Biochemist: The target is the GATase cobBQ-type domain of cobyric acid synthase from Clostridium kluyveri.

Target sequence: PIDIAIIKLPHISNFTDMDPLKIEEDVSLRYVTSADDFGNPDLLIIPGSKNTIEDLLYIRKVGIEDKIKKYSSRDGFIFGICGGYQMLGTYIEDPLGVETKVKAVEGMNILDVSTVFAKEKITTRVKGKVCGLTENIDIYGYEIHMGSCNYGKKAKPLVEITDKNGCSCNFKEGAINPGRNVMGTYIHGIFDGAEL

Starting binder: GKKTKKEKRKEIIRQLMAALLVFPASMALIEALAKGGDKSDYDEFLDAFKDFLKALRKGNDKKDLETAIKKIAKVAAKAEKRLEKQ

Structure prediction before any mutation:
């Protein structure tokens, strides 16, 4: 069986992309609630958060971040989603105070990207191709755009978006590291209730 | 050997990550289509994802897993085209 661990963030989103995994018995799905519960998973998921900066500071304080960094140094597999993706980066800026009064914080520095929060959530219908992870695979869905992302030298796009709302384009989304074991994205397929 | 098994397991996890990306990215589109009255695309999408998980459990052959992921994407493409036509 494949052991999948999800970091239990204090402000974890109600509509996480984890629910489909519960339908198979060959996949063990568990939450990590403390540094002691971390274990040695095959895949670590850092989910979305309603308050990304505060939750990052929490996992830093309670020792979970140290476990994540050690797991990453052993070529562990990590998938960060929305806020979880932002936590993996080098730096998170919230200049407009969208989530908190803290203007900026260092990320975990596991992916060579940085993010800047924006005031608006922008949801667009997208078509694109998954790249950098496996063979090119078409993807269709919705992108929730919550700011901008700056790629460092060691990060590559996870998805190349070729169509937004029926209009041709060439945008890059998400990131993956050179080892192809750490990735993150803003794309998820579940509308959050009140915000969509 | 062990190197081969370890590398096979890593690729299986990468395929799982690809499936986790493709499936959630498509759910909002298919939910919107289901509200429009064609629940069959939603059901077909879920069946494709279950087929992927079954392939992961049984054989974990890289080609079989990639085929299953492409099936997931193909169902989403079909649903998207239906949505464009209304």
């Amino acid at each position: 069986p494949i052991d999948i661990a999800i970091i239990k963030l204090p402000h974890i989103s109600n509509f996480t992309d984890m629910d489909p995994l519960k339908i198979e018995e060959d996949v063990s799905l568990r939450y990590v609630t403390s540094a002691d519960d971390f274990g040695n998973p095959d895949l670590l998921i850092i989910p979305g958060s309603k308050n990304t900066i505060e939750d990052l500071l929490y996992i830093r304080k309670v020792g979970i971040e140290d476990k994540i960094k050690k797991y990453s140094s052993r070529d562990g597999f990590i998938f960060g989603i929305c806020g979880g993706y932002q936590m993996l980066g080098t730096y998170i800026e919230d200049p407009l105070g969208v989530e908190t009064k803290v203007k900026a914080v260092e990320g975990m520095n596991i992916l060579d990207v940085s993010t800047v929060f924006a005031k608006e959530k922008i949801t667009t219908r997208v078509k694109g191709k998954v790249c950098g992870l496996t063979e090119n695979i078409d993807i269709y869905g919705y992108e929730i755009h919550m700011g901008s992302c700056n790629y460092g030298k060691k990060a590559k796009p996870l998805v190349e978006i070729t169509d937004k709302n029926g209009c041709s384009c060439n945008f890059k989304e998400g990131a993956i590291n050179p080892g192809r074991n750490v990735m993150g994205t803003y794309i998820h397929g579940i509308f959050d209730g009140a915000e969509l | 050997g062990k190197k081969t098994k370890k590398e096979k397991r890593k690729e299986i996890i990468r395929q799982l990550m690809a499936a986790l990306l493709v499936f959630p990215a498509s759910m909002a589109l298919i939910e919107a289509l289901a509200k429009g009255g064609d629940k069959s695309d939603y059901d077909e999408f879920l069946d494709a994802f279950k087929d992927f998980l079954k392939a992961l459990r049984k054989g974990n052959d890289k080609k079989d897993l990639e085929t299953a992921i492409k099936k997931i994407a193909k169902v989403a493409a079909k649903a998207e085209k239906r949505l464009e036509k209304q």

Structural biologist: All structures and binding outcomes here come from prediction, not measurement.

Biochemist: What do the binder substitutions A18T and E66N do?

Structural biologist: They are predicted to diminish binding. In helix 1, Thr18 packs against target Leu133 and Ile137, where alanine only grazed the surface. In helix 3, Asn66 loses glutamate's faint contact with target Thr134 and Glu135. Binder Met17 also leaves target Leu133. Either substitution could be responsible.

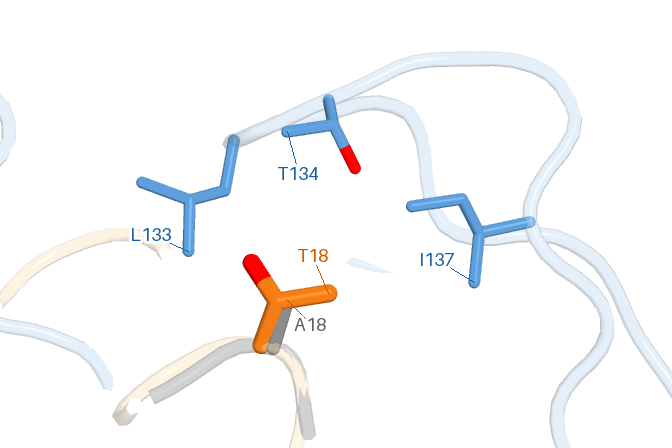
A18T beside target Leu133, Thr134 and Ile137, with the old side chain gray, the new one orange and target residues blue. These views use one predicted model apiece and draw its polar contacts as dashes; the discussion ignores those that don't recur across predictions.

Biochemist: And F23L with L56Q?

Structural biologist: That is a predicted loss against the starting design. Phe23 rested on target Pro20, and Leu56 in helix 2 on target Ile2. Neither replacement holds a contact, and the binder shifts. Those nonpolar spots may be poorly served by a smaller side chain and a polar one.

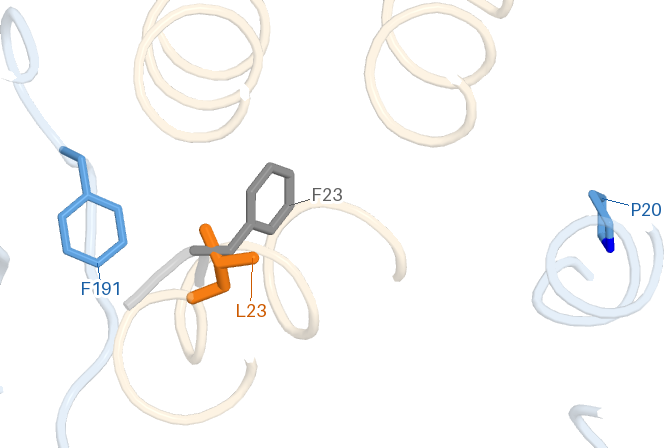
F23L with target Pro20 and Phe191.

Biochemist: What about P24M, in helix 1?

Structural biologist: It is predicted to boost binding greatly. Proline lay against target Asp17. Methionine reaches target Phe79 and Ile81, and its backbone hydrogen-bonds to that of target Gly189. The flexible, nonpolar side chain probably fills a hydrophobic recess, and unlike proline, methionine has a backbone NH to donate. This becomes the current lead.

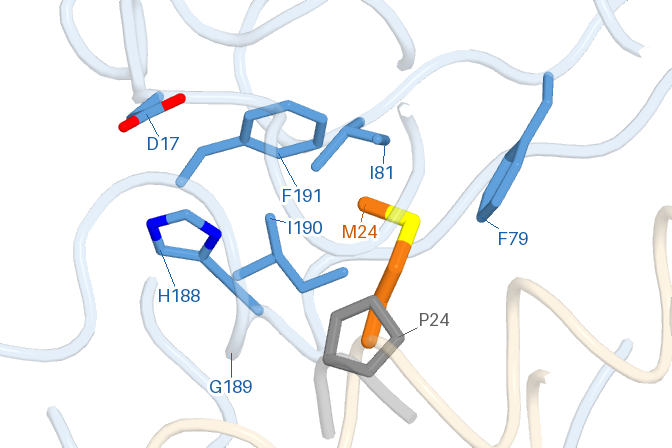
P24M with target Asp17, Phe79, Ile81 and Gly189.

Biochemist: Suppose we add M17F, V22L, L53V and I69Y.

Structural biologist: The predicted loss is large. Met17 nestled among target Leu43, Phe77 and Met183, while Val22 skimmed target Ile139. Leu53 touched target Ile23, and Ile69 target Ile137. The mutant has no reliable placement, so its contacts are unknown. Crowding by the larger residues is only a guess.

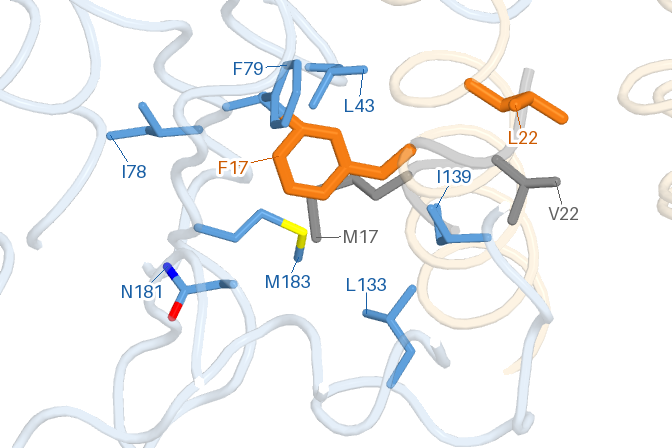
M17F and V22L with target Leu43, Phe79, Ile139 and Met183.

Biochemist: How about A28G and E80D?

Structural biologist: They give a predicted gain and join the current lead. Gly28 retains little of alanine's packing on target Tyr142 and Gly189. In helix 3, the shorter Asp80 keeps glutamate's salt bridges to target Arg125 and Lys127, and binder Ala76 now meets target Tyr140. These contacts don't clearly explain the gain.

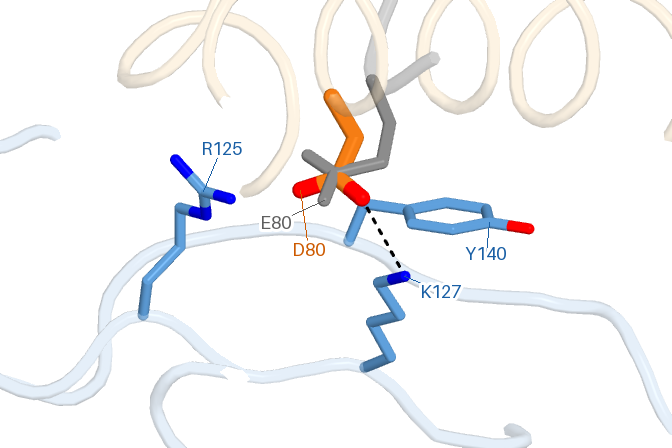
E80D with target Arg125, Lys127 and Tyr140.

Biochemist: What happens with I13L and A77K?

Structural biologist: Predicted binding holds steady. Leu13 keeps isoleucine's contact with target Phe77 but gives up target Ile2. Lys77 lies against target Tyr140 as alanine did, presumably using its hydrocarbon stem. Neither is kept.

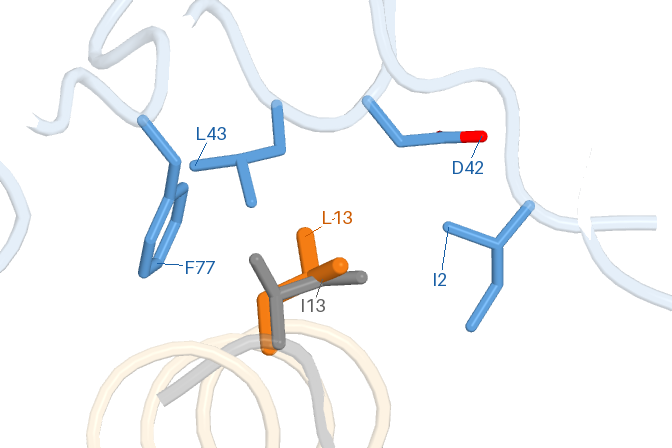
I13L with target Ile2, Asp42, Leu43 and Phe77.

Biochemist: And A18Y alone?

Structural biologist: It makes no appreciable predicted difference. Alanine touched target Leu133, whereas tyrosine also covers target Val130 and Met183 and hydrogen-bonds to target Arg180. Binder Met17 loses target Leu133, however, which may offset the added surface. The current lead stands.

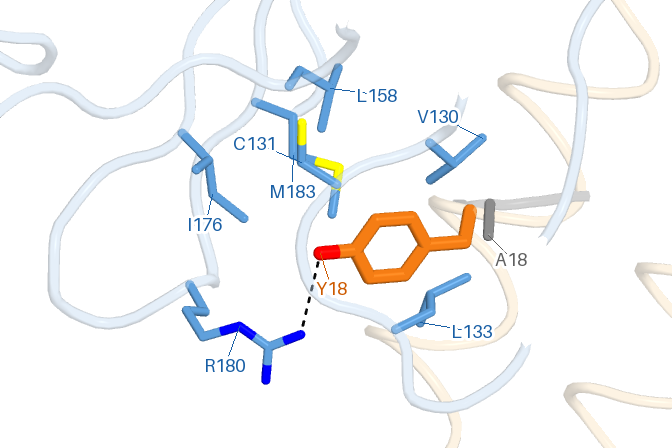
A18Y with target Val130, Leu133, Arg180 and Met183.

Biochemist: What does F23Y do?

Structural biologist: The prediction is essentially unchanged, and Phe23 stays. Tyrosine's ring still sits on target Pro20, adding contact with target Thr16 and a hydrogen bond to the backbone of target Asp17. That bond may merely replace one to water.

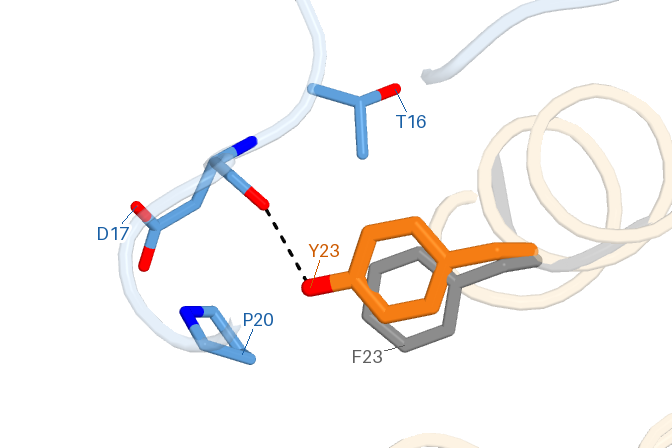
F23Y with target Thr16, Asp17 and Pro20.

Biochemist: Take K10E, L16E, L21V and E84V together.

Structural biologist: They are predicted to diminish binding sharply. Glu10 loses lysine's contact with target Phe77. Val21 abandons leucine's hydrophobic site around target Phe79, Ile139 and Leu158. The binder moves, and position 16, formerly on target Ile2 and Ile4, now forms a salt bridge with target Arg180. Position 84 stays marginal. Stripping nonpolar contacts from helix 1 probably dislodges it.

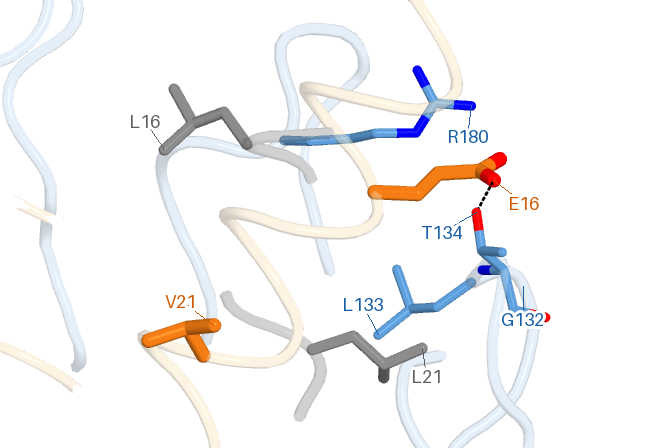
L21V and L16E with target Leu133, Thr134 and Arg180, the old binder overlaid on the new pose.

Biochemist: What about L16T, L29M, L56V and A77G?

Structural biologist: They bring a large predicted loss, with the binder displaced. Thr16 hardly reaches target Ile2 and Ile4. Leu29 spanned target Arg125 and Tyr140 through Tyr142, but methionine keeps only Gly141. Val56 trades target Ile2 for Ile23, and Gly77 scarcely meets target Tyr140. Thinner packing at several sites is a plausible cause.

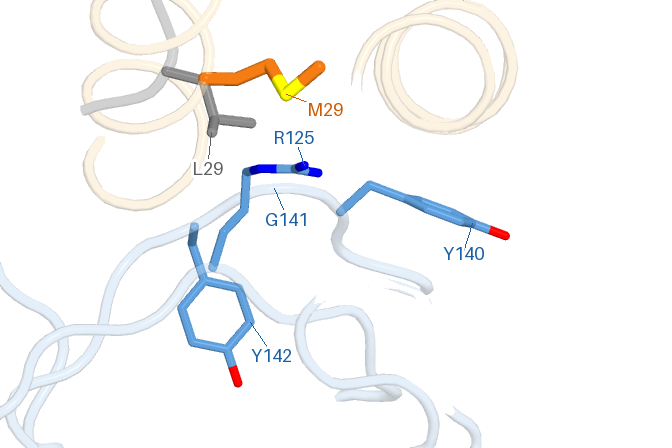
L29M with target Arg125, Tyr140, Gly141 and Tyr142.

Biochemist: And L29M paired with R14L?

Structural biologist: This mutant is predicted to diminish binding. Leu14 stays on target Phe77 but cannot make arginine's hydrogen bonds to the backbone of target Gly179 and Arg180. Those may outweigh any repulsion between the arginines. Met29 again covers less than leucine, touching just target Tyr140, so either substitution could matter.

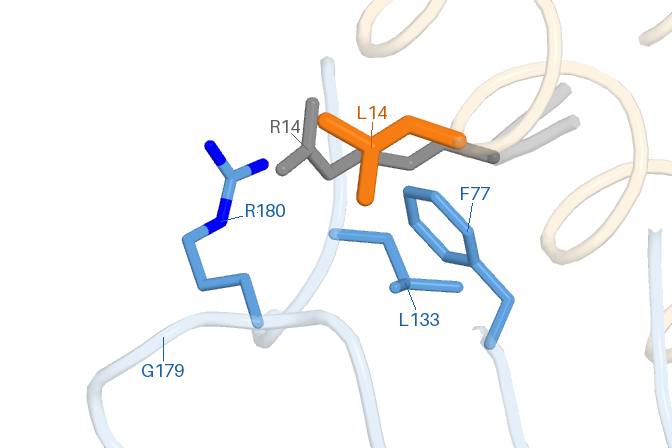
R14L with target Phe77, Gly179 and Arg180.

Biochemist: How do K10W, L21F, M24R and L56W fare?

Structural biologist: Their predicted loss is large, despite added contacts. Trp10 stays on target Phe77, Trp56 adds target Val27, and Phe21 extends to target Val159 and Ile187. Arg24 forms salt bridges with target Asp17 and Asp192 but loses methionine's contact with target Phe79. Burying a charge or overfilling these sites may be costly, though neither possibility is isolated.

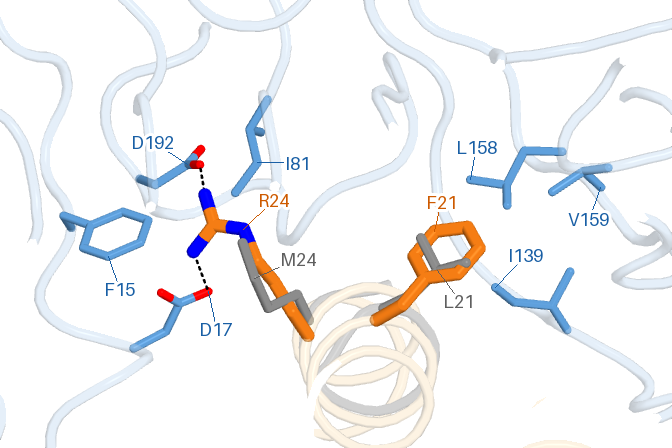
L21F and M24R with target Asp17, Ile81, Val159 and Asp192.

Biochemist: What about K10R, A18Y, L46I and A76G?

Structural biologist: Together they are predicted to boost binding, giving a new current lead. Arg10 keeps target Phe77 and adds a hydrogen bond to the backbone of target Asp75. Tyr18 makes its earlier contacts plus a hydrogen bond to the backbone of target Cys131. Ile46, like leucine, only brushes target Pro20, and Gly76 eases off target Tyr140. The backbone bonds may help, but A18Y alone was neutral, and no single substitution earns the credit.

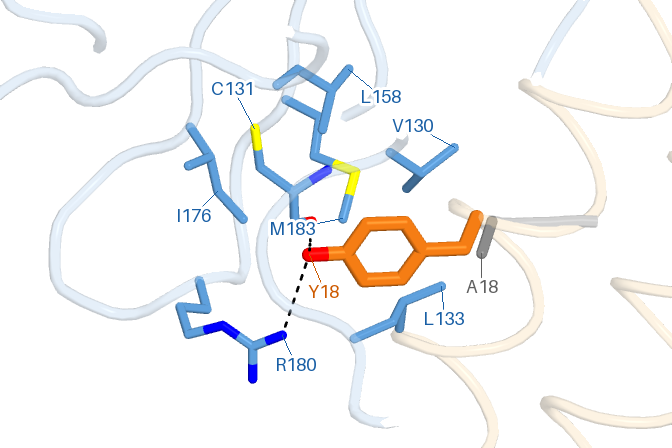
A18Y with target Val130, Cys131, Leu133 and Arg180.

Biochemist: Next, K54R with A77K?

Structural biologist: Predicted binding stays level, and neither is adopted. Position 54, in helix 2, has no lasting target contact with either residue. Lys77 again takes over alanine's contact with target Tyr140.

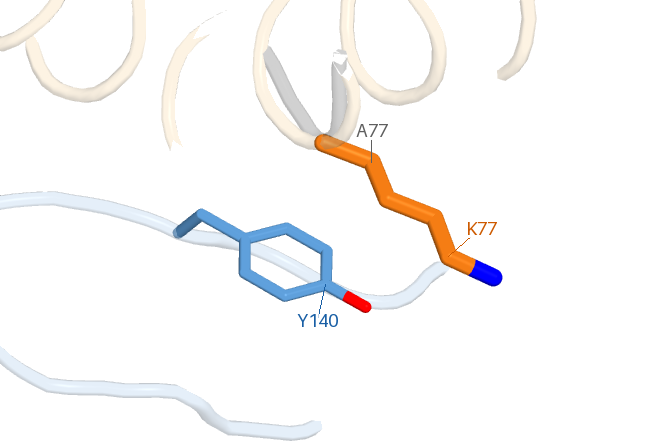
A77K with target Tyr140.

Biochemist: And A77K with A25G?

Structural biologist: The prediction is about the same, so the current lead remains. Lys77 still meets target Tyr140, while Gly25 lacks the methyl that rested on target Ile139. New contacts, including binder Lys35 on target Phe191, may compensate.

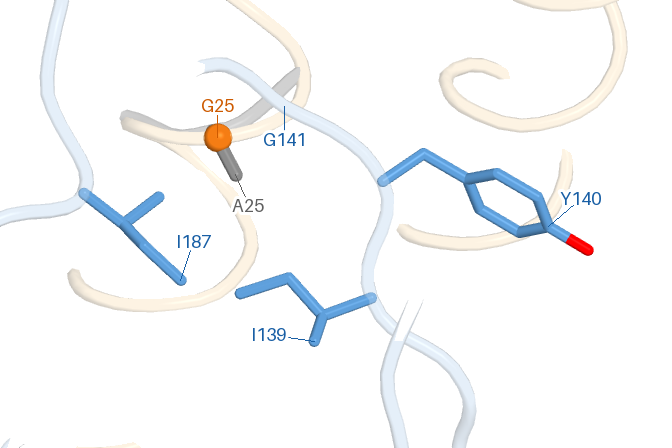
A25G with target Ile139, Tyr140, Gly141 and Ile187.

Biochemist: What do Y18F and L20I change?

Structural biologist: They leave predicted binding much as it was and are not retained. Phe18 keeps tyrosine's nonpolar contacts and adds target Leu158, but loses the hydrogen bonds, suggesting the hydroxyl is dispensable. Ile20 sits on target Met18 and Phe79, as leucine did.

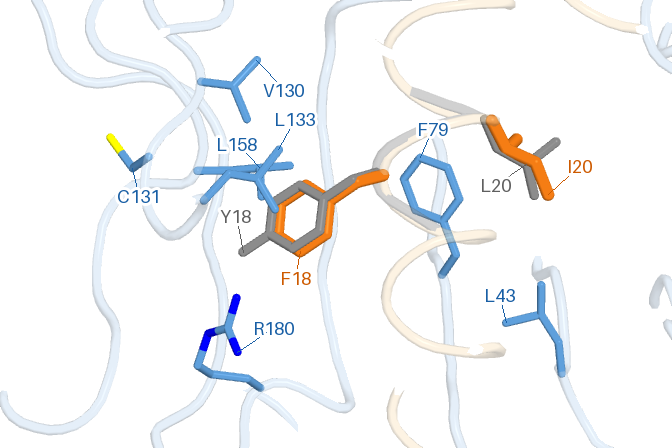
Y18F and L20I with target Phe79, Val130, Cys131 and Leu133.

Biochemist: And K54R by itself?

Structural biologist: It is neutral in the prediction and is not kept. Arginine preserves lysine's charge, and neither engages the target.

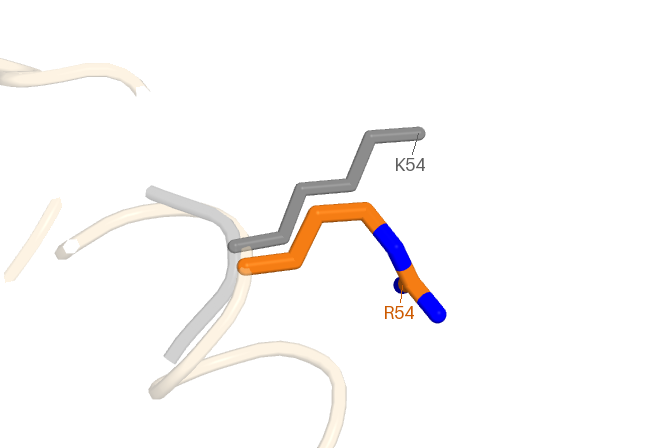
K54R, with no target residue near enough to draw.

Biochemist: Which design comes out best overall?

Structural biologist: The one carrying K10R, A18Y, P24M, A28G, L46I, A76G and E80D, with a confidently modelled interface and a large predicted gain over the start.

Its sequence is: GKKTKKEKRREIIRQLMYALLVFMASMGLIEALAKGGDKSDYDEFIDAFKDFLKALRKGNDKKDLETAIKKIAKVGAKADKRLEKQ

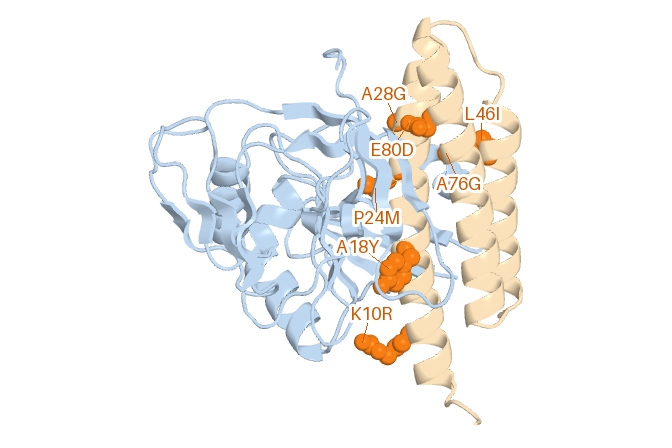
The final complex, with the target pale blue, the binder pale orange and side chains that differ from the start as orange spheres.

Biochemist: So what does this target want from a binder?

Structural biologist: The predictions favor a nonpolar face on helix 1, laid across the target's hydrophobic strands. The clearest preference is methionine at binder position 24, reaching target Phe79 and Ile81 with its backbone bonded to target Gly189. Binder Ile13, Leu16, Met17, Leu20 and Leu21 extend that face with aliphatic side chains. Positions 18 and 23 accept phenylalanine or tyrosine, and Leu29 covers the region around target Tyr142.

Around that core, the favored design has arginines at 10 and 14 bonding to target backbone, leucine at 56 on target Ile2, and an acid at 80 paired with target Arg125. Positions 54 and 77 tolerate lysine, and 54 arginine too.

The predictions discourage charges at 16 or 24, resizing 17, 21 or 56, methionine at 29 and removing Arg14, although all those warnings come from combined substitutions. Extra contacts alone do not assure a predicted gain.